# Fitting a nanobody to a bacterial PIN domain

The nanobody covers a largely helical surface of a bacterial PIN domain-containing protein, where hydrophobic side chains lie among polar and charged ones. All structures and outcomes here come from a predictive model rather than measurement, and real binding may differ.

Target sequence: MKPQVYVETSIPSFYYEVRSTPDMVARREWTREWWSNASKNYRLVTSLAVLDELNRGSFPRKTEAVEMLSGLLFVPIEPTIAEIVEVYIQQHLMPKDPVGDALHLALASYHKCDFLLTWNCRHLANANKFGHIRRVNVMLGLYVPTLVTPLELIGAPDDEG

Starting nanobody: QVQLQESGGGLVQPGGSLRLSCAASGFSFFLMFMSWVRQAPEKGLEWVSTISFSGSLTYYKDSVKGRFTVSRDNAKNTLYLQMNSLKPEDAAQYYCARVAQVVLPVSVDGLDLRGQGTQVTVSS

Structure prediction before any mutation:
Amino acid sequence: MKPQVYVETSIPSFYYEVRSTPDMVARREWTREWWSNASKNYRLVTSLAVLDELNRGSFPRKTEAVEMLSGLLFVPIEPTIAEIVEVYIQQHLMPKDPVGDALHLALASYHKCDFLLTWNCRHLANANKFGHIRRVNVMLGLYVPTLVTPLELIGAPDDEG
Amino acid sequence: QVQLQESGGGLVQPGGSLRLSCAASGFSFFLMFMSWVRQAPEKGLEWVSTISFSGSLTYYKDSVKGRFTVSRDNAKNTLYLQMNSLKPEDAAQYYCARVAQVVLPVSVDGLDLRGQGTQVTVSS
């Protein structure tokens, strides 16, 4: 019933962002606003790829970012996903890091998530890439998640007025 | 064709050290969680350790924590197990395995074993 949202690494990272430049503060506050009602409105999923990526990083409040995800449903990383990642890289759809953006897109697509939630507007929530993502996913027989930032999911799905 | 080749076993005295290697080919090694398992004579498979894609997450059986260290070199498609302070109960045939489905807590279920293993013998 609830839409399924794949929570990508940047979400817990920005929830606990400590930098004070305006763009960092804005992303943090929008992330926290969205998160405050997320479990009421959505079915939240993540993966061990997100935990692996968070643990590779060195940043303040990393432990809290990791712990934030402990209550989410973890989707499995099946061997078929490796083949999808290779296609994404071969098609120049995603950066060459096979355990980064390409893997997150592959997981959200394979597990039929309605949304991939991210602040990565260069490589994931990038409207200039949506057509290419759709074409490759259709070619592979995969679901096409909607790639969005938290800001794009704060609003209600239907207008009442 | 998927291949896993274990090496580095041998005979060691109690308290000694060994470093096991597992050479991988025929699959995208860097996208697989990898595990070490072991089997002593007339016993079942026993999970020992698991390591994530980058090596940032490592898991160990309680009895080996602090003595064994799992690591990987993705550029060389190689998995390692450093075994220190070896005890007689560590003597076994050691195998590396791909993790077909990552489920916590980690167990022998969902592991893909392909190699012949390497023998570790601990005797005084």

Residues are numbered sequentially along each chain, not by an antibody scheme. Each step mutates the binding loops (CDRs) of the running best, initially the starting nanobody.

## 1. p.Leu31Val/p.Ser52Leu

What comes of shortening a CDR1 leucine while turning a CDR2 serine into leucine? The variant is expected to be a weaker binder. In the starting nanobody, Leu31 rests on target Ala82 and Pro98, and Ser52 hydrogen-bonds to target Asp52. Leucine lacks the hydroxyl for that bond, but the variant cannot be placed reliably, and either mutation could be responsible.

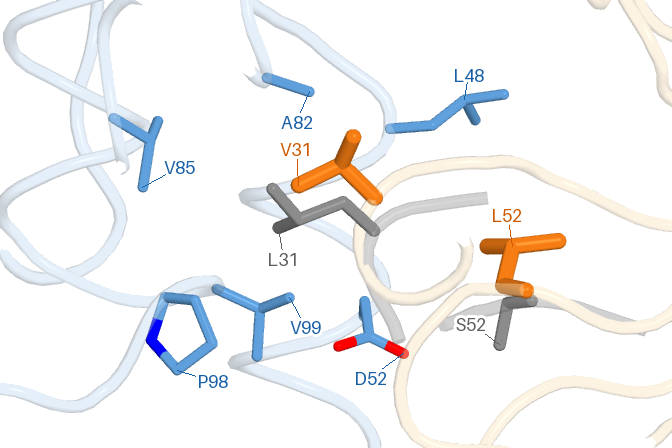
Mutations p.Leu31Val/p.Ser52Leu near target Asp52, Ala82 and Pro98, with old side chains gray, new ones orange and target residues blue. Here and below, any dashes link polar atoms that lie close in one sampled model; the discussion ignores those that don't recur across predictions.

## 2. p.Leu57Tyr

How does tyrosine compare with this CDR2 leucine? It is expected to make a weaker binder. Binder Leu57 lies against target Leu51 and Asn55. A rigid ring may fit there less well, although the variant's position is too uncertain to tell.

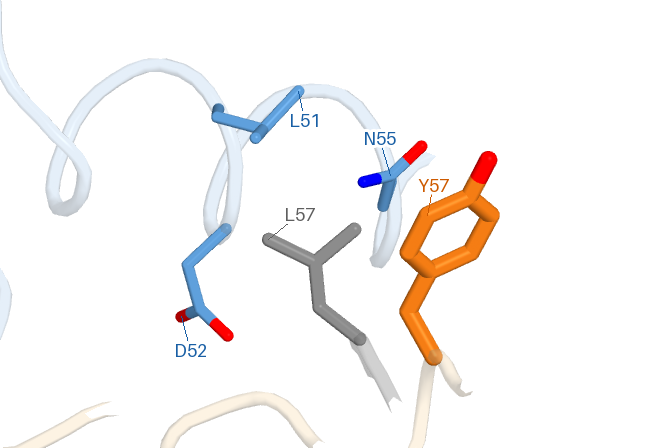
Mutation p.Leu57Tyr beside target Leu51, Asp52 and Asn55.

## 3. p.Ser56Leu

And if the neighboring serine becomes leucine? A weaker binder is expected. Binder Ser56 hydrogen-bonds to the backbone and side chain of target Asp52 and leans on target Asn55 and Arg56. No dependable arrangement emerges with leucine, whose greasy bulk probably suits this polar patch poorly.

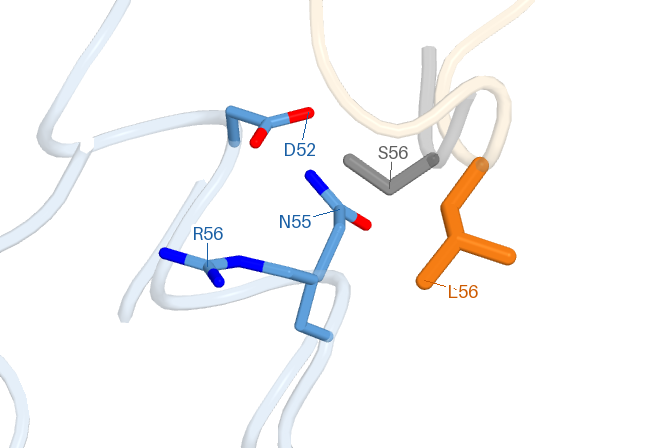
Mutation p.Ser56Leu with target Asp52, Asn55 and Arg56.

## 4. p.Ser54Leu/p.Gly55Asn

What do leucine and asparagine do in the middle of CDR2? Together they are expected to give a weaker binder. Binder Ser54 hydrogen-bonds to target Asp52 through backbone and side chain and touches target Arg56, while binder Gly55 only grazes that aspartate. The variant's placement is uncertain; a lost hydroxyl or a crowded turn could each explain the result.

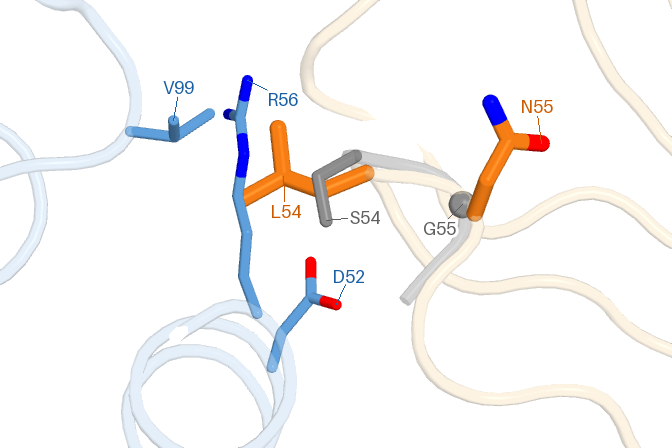
Mutations p.Ser54Leu/p.Gly55Asn near target Asp52, Arg56 and Val99.

## 5. p.Ser56Gly

What if binder position 56 has no side chain at all? This variant is expected to be a stronger binder and becomes the running best. Gly56 gives up serine's contacts with target Asn55 and Arg56 and bonds to target Asp52 through the backbone.

Binder Ser54 gains a hydrogen bond to target Arg56, and binder Phe30 and Leu31 reach target Ala82 and Ile81, respectively. Binder Phe53 leaves target Leu103, and binder Gln101 leaves target Pro76. Glycine allows unusual backbone angles, which may help the turn settle.

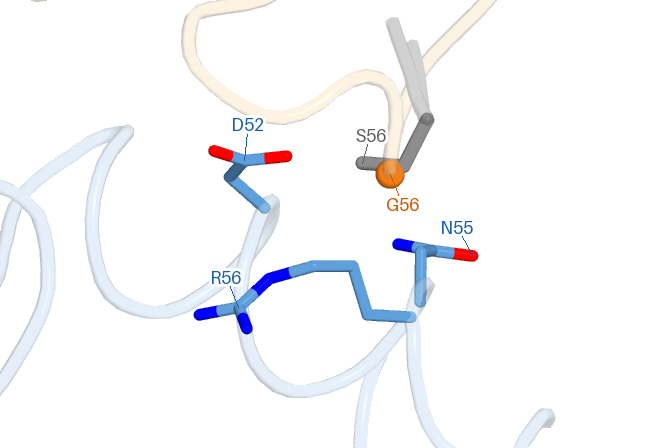
Mutation p.Ser56Gly beside target Asp52, Asn55 and Arg56.

## 6. p.Leu31Tyr/p.Ser52Lys

How does the nanobody fare with tyrosine in CDR1 and lysine in CDR2? It is expected to be a much weaker binder. In the running best, Leu31 sits among target Ile81, Ala82 and Leu103, and Ser52 bonds to target Asp52. Lysine could in principle pair with aspartate, but no credible complex emerges. Either new side chain may be too large.

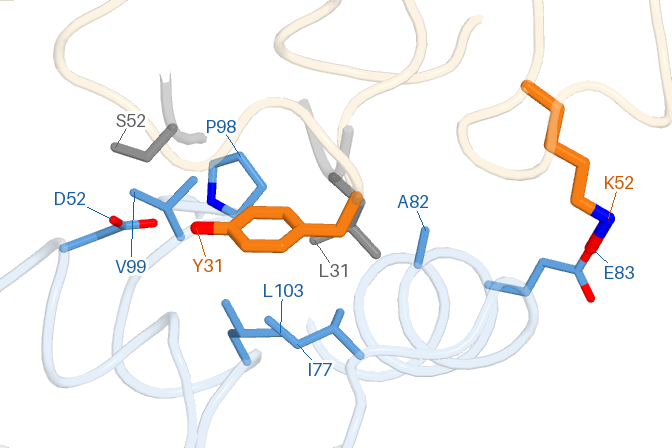
Mutations p.Leu31Tyr/p.Ser52Lys near target Asp52, Ala82 and Leu103.

## 7. p.Gly56Thr

Where does threonine stand against the new glycine? The expectation is a weaker binder. Binder Thr56 touches target Asn55 and Arg56, but glycine's backbone bond to target Asp52 disappears. The nanobody shifts, and its Phe30, Leu31 and Ser54 lose the contacts gained in step 5. A branch so near the backbone may restrict the turn.

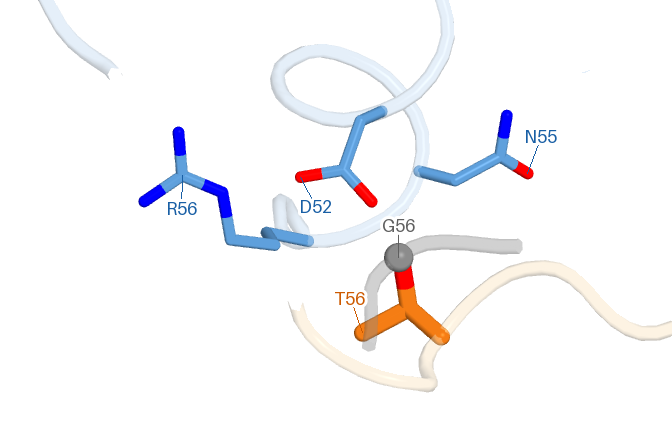
Mutation p.Gly56Thr with target Asp52, Asn55 and Arg56.

## 8. p.Ser52Lys/p.Gly56Tyr

What happens when lysine and tyrosine enter CDR2 together? A much weaker binder is expected. Binder Ser52 and Gly56 both hydrogen-bond to target Asp52, and the variant has no trustworthy placement. Crowding around the aspartate is plausible, though the mutations' effects cannot be separated here.

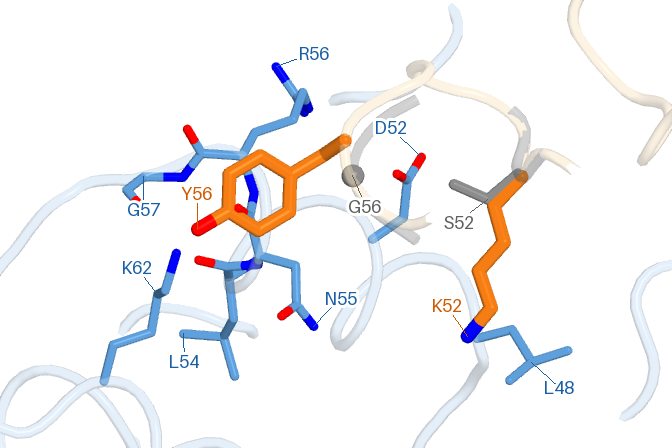
The p.Ser52Lys/p.Gly56Tyr variant laid onto the earlier design's pose, near target Asp52, Asn55 and Arg56.

## 9. p.Phe30Ser/p.Gln101Asp

What follows from serine in CDR1 and aspartate in CDR3? The result is expected to be a stronger binder, so both join p.Ser56Gly in the running best. Binder Phe30 lies on target Ala82, Val85 and Pro98, whereas Ser30 merely brushes target Pro98 and Val99. Binder Gln101 has no consistent partner, and Asp101 only skims target Ile77, Glu78 and Pro79.

The nanobody repositions: its Leu31 trades target Ile81 and Leu103 for Val85 and Pro98, and its Phe53 trades target Asp52 for Leu103. The benefit may lie in this reseating, but neither mutation can be credited alone.

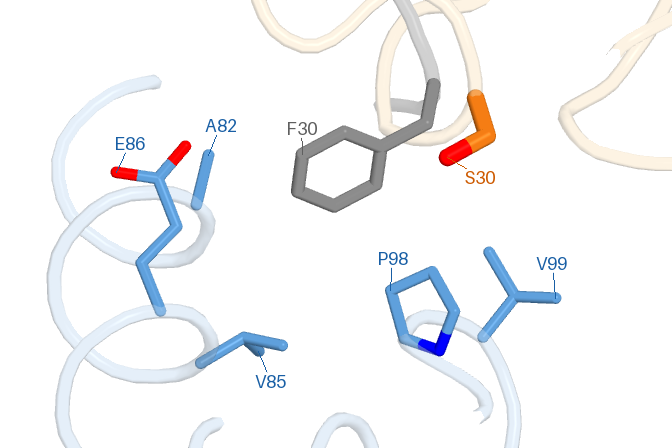
Mutation p.Phe30Ser near target Ala82, Val85, Pro98 and Val99.

## 10. p.Leu57Trp/p.Val102Leu

How do larger hydrophobic residues in CDR2 and CDR3 perform? This pair is expected to make a far weaker binder. Binder Leu57 now nestles against target Leu48, Leu51 and Asp52, and binder Val102 against target Ile77. The variant cannot be positioned with confidence, perhaps because one or both sites lack spare room.

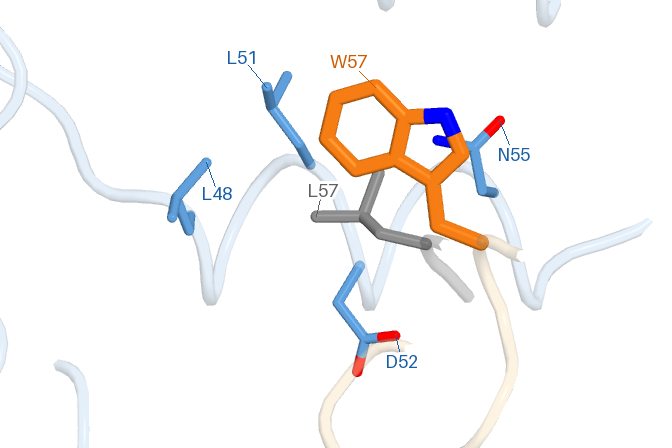
Mutation p.Leu57Trp beside target Leu48, Leu51, Asp52 and Asn55.

## 11. p.Leu31Phe

What does phenylalanine do in place of this CDR1 leucine? It is expected to yield a much weaker binder. The ring keeps leucine's contacts with target Ala82, Val85 and Pro98 and adds Leu103. However, binder Phe53 loses that same leucine, binder Ser28 loses its hydrogen bond to target Glu86, and binder Leu104 leaves target Leu48. The ring seems to gain its contact at other residues' expense.

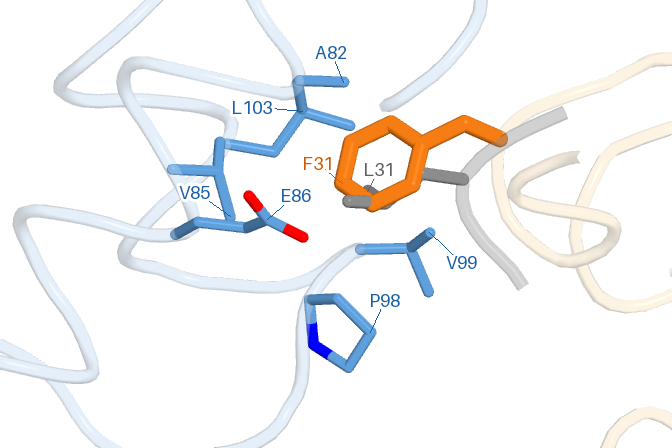
Mutation p.Leu31Phe among target Ala82, Val85, Pro98 and Leu103.

## 12. p.Phe53Tyr

Does adding a hydroxyl to this CDR2 ring matter? Yes, the variant is expected to be a weaker binder. Binder Phe53 occupies a hydrophobic patch of target Ala49, Ile77, Val99 and Leu103. Tyrosine exchanges target Leu103 for Leu48, and binder Val102 parts from target Ile77. The hydroxyl is probably costly to bury in such oily surroundings.

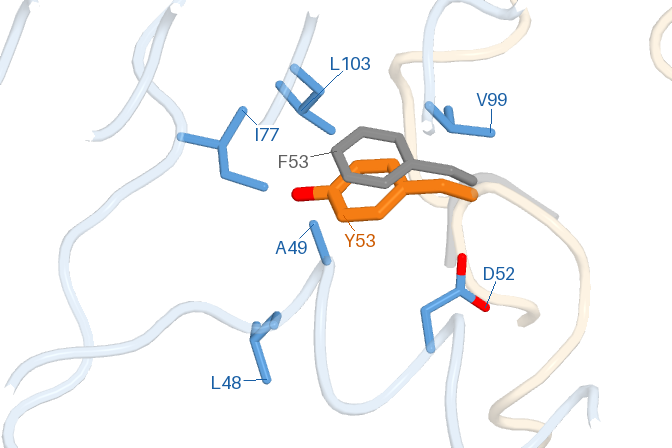
Mutation p.Phe53Tyr among target Leu48, Ala49, Ile77, Val99 and Leu103.

## 13. p.Phe33Pro

How does proline serve in place of this CDR1 phenylalanine? A far weaker binder is the expected result. Binder Phe33 rests on target Leu48, and the variant finds no reliable seat. Proline removes the aromatic ring and constrains the backbone, so packing, local folding or both may suffer.

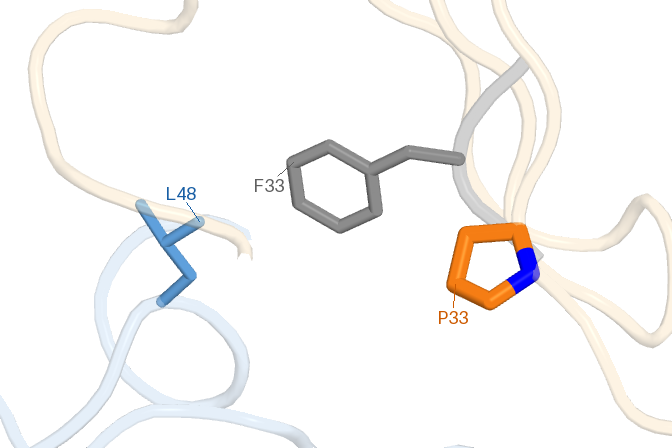
Mutation p.Phe33Pro beside target Leu48.

## 14. p.Phe53Met

What if methionine replaces the ring at binder position 53? The variant is expected to be a comparable binder, and the running best keeps phenylalanine. Met53 retains target Ala49, Val99 and Leu103, loses Ile77 and adds a backbone hydrogen bond to target Asp52. Hydrophobic character appears to matter more here than aromaticity.

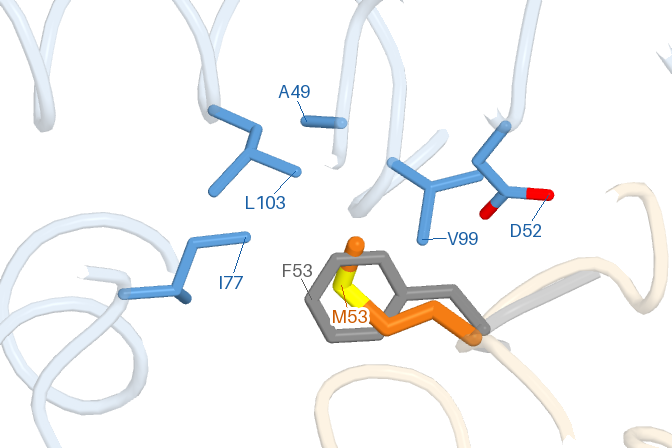
Mutation p.Phe53Met among target Ala49, Asp52, Ile77, Val99 and Leu103.

## 15. p.Ser28Lys

What does a positively charged lysine bring to CDR1? The nanobody is expected to become a weaker binder. Its Ser28 hydrogen-bonds to target Glu86, whereas Lys28 simply lies against the glutamate. Opposite charge apparently does not make up for a well-placed hydrogen bond.

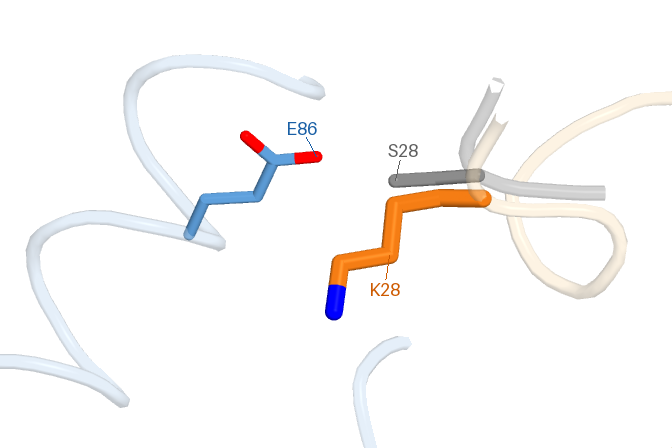
Mutation p.Ser28Lys next to target Glu86.

## 16. p.Gly56Tyr

How does tyrosine at binder position 56 behave on its own? It is expected to give a weaker binder. Like threonine, it exchanges the backbone bond to target Asp52 for contact with Asn55 and Arg56. Binder Leu57 moves from target Leu48 to Asn55, and binder Asp101 approaches the like-charged target Glu78. The decline is smaller than in step 8, which hints that lysine contributes there, although the running best differs.

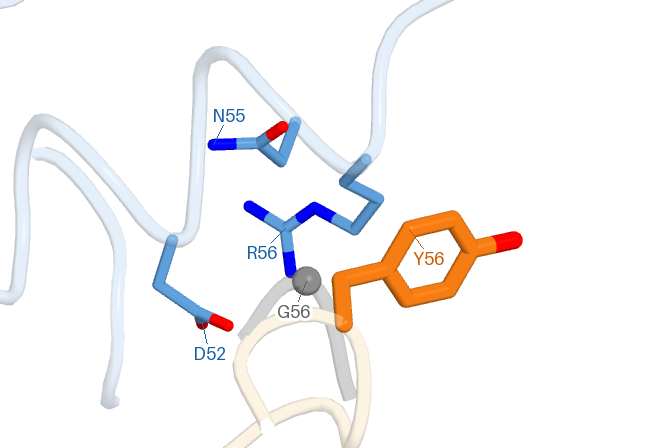
Mutation p.Gly56Tyr with target Asp52, Asn55 and Arg56.

## 17. p.Ser28Arg/p.Val102Ala

What about arginine in CDR1 combined with alanine in CDR3? A weaker binder is expected. Binder Arg28 replaces serine's hydrogen bond with a salt bridge to target Glu86. Meanwhile, binder Ala102 scarcely reaches target Ile77, which valine covers, and binder Leu104 loses target Leu48. Lost packing may outweigh the salt bridge, or arginine may itself be a poor fit.

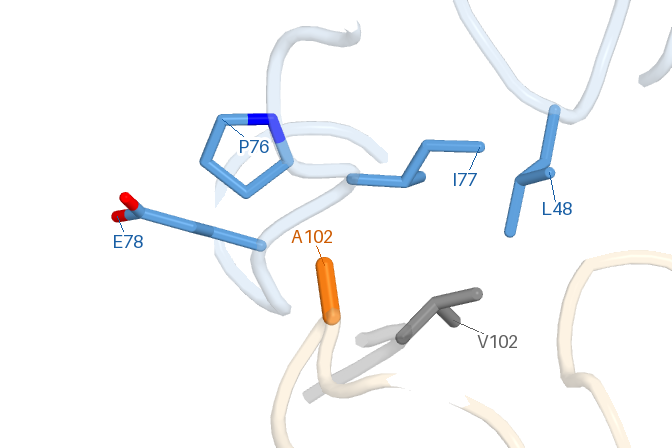
Mutation p.Val102Ala near target Leu48 and Ile77.

## 18. p.Met32Tyr

How does tyrosine compare with this CDR1 methionine? The variant is expected to be a much stronger binder and becomes the running best. Binder Met32 has no lasting contact with the target, while Tyr32 settles on target Ala82, whose small side chain plausibly leaves room for a ring.

Binder Leu31 moves from target Ala82 and Pro98 to Glu86 and Val99, binder Phe53 releases that valine, and binder Gly55 gains a backbone hydrogen bond to target Asp52. These adjustments may contribute too.

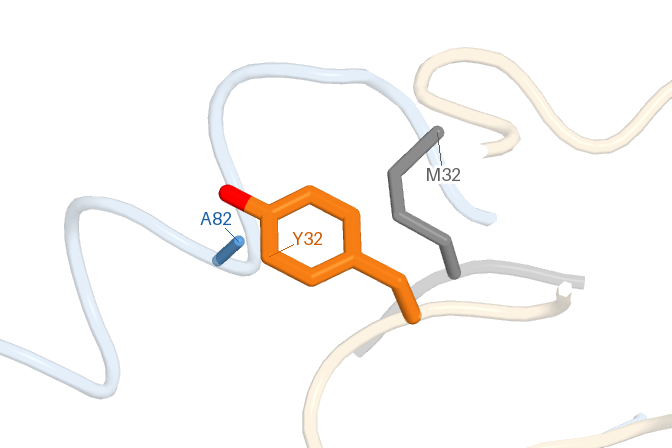
Mutation p.Met32Tyr beside target Ala82.

## What this target wants from a binder

The best design overall carries p.Phe30Ser/p.Met32Tyr/p.Ser56Gly/p.Gln101Asp. It is expected to be a much stronger binder than the starting nanobody, and its interface is predicted with confidence.

Final nanobody: QVQLQESGGGLVQPGGSLRLSCAASGFSFSLYFMSWVRQAPEKGLEWVSTISFSGGLTYYKDSVKGRFTVSRDNAKNTLYLQMNSLKPEDAAQYYCARVADVVLPVSVDGLDLRGQGTQVTVSS

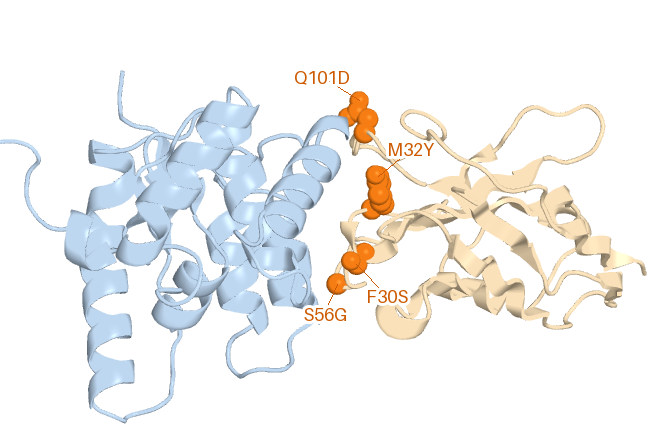
The whole final complex, with the target pale blue, the binder pale orange and side chains that differ from the start as orange spheres.

The predictions favor a compact CDR2 turn that surrounds target Asp52 with hydrogen bonds, supplied by binder Ser52, Ser54, Gly55 and Gly56. Beside it, they favor phenylalanine or methionine at binder position 53, facing target Ala49 and Leu103. Hydrophobic binder residues Phe33, Leu57 and Leu104 gather on target Leu48, while binder Val102 holds target Ile77 through packing and a bond between backbones.

In CDR1, the preferred pattern is serine at 28 for target Glu86, a medium-sized leucine at 31 against target Val85, and tyrosine at 32 over target Ala82. Binder Ser30 and Asp101 are supported only as a pair, with Asp101 ending up against target Pro79.

The predictions argue against bulk in the CDR2 turn, rings at binder positions 31 and 57, a hydroxyl on the ring at 53, proline at 33 and long cationic side chains at 28, though some of this evidence comes from paired mutations. Overall, they favor added size where a residue has yet to engage the target, and small residues where the backbone already makes hydrogen bonds.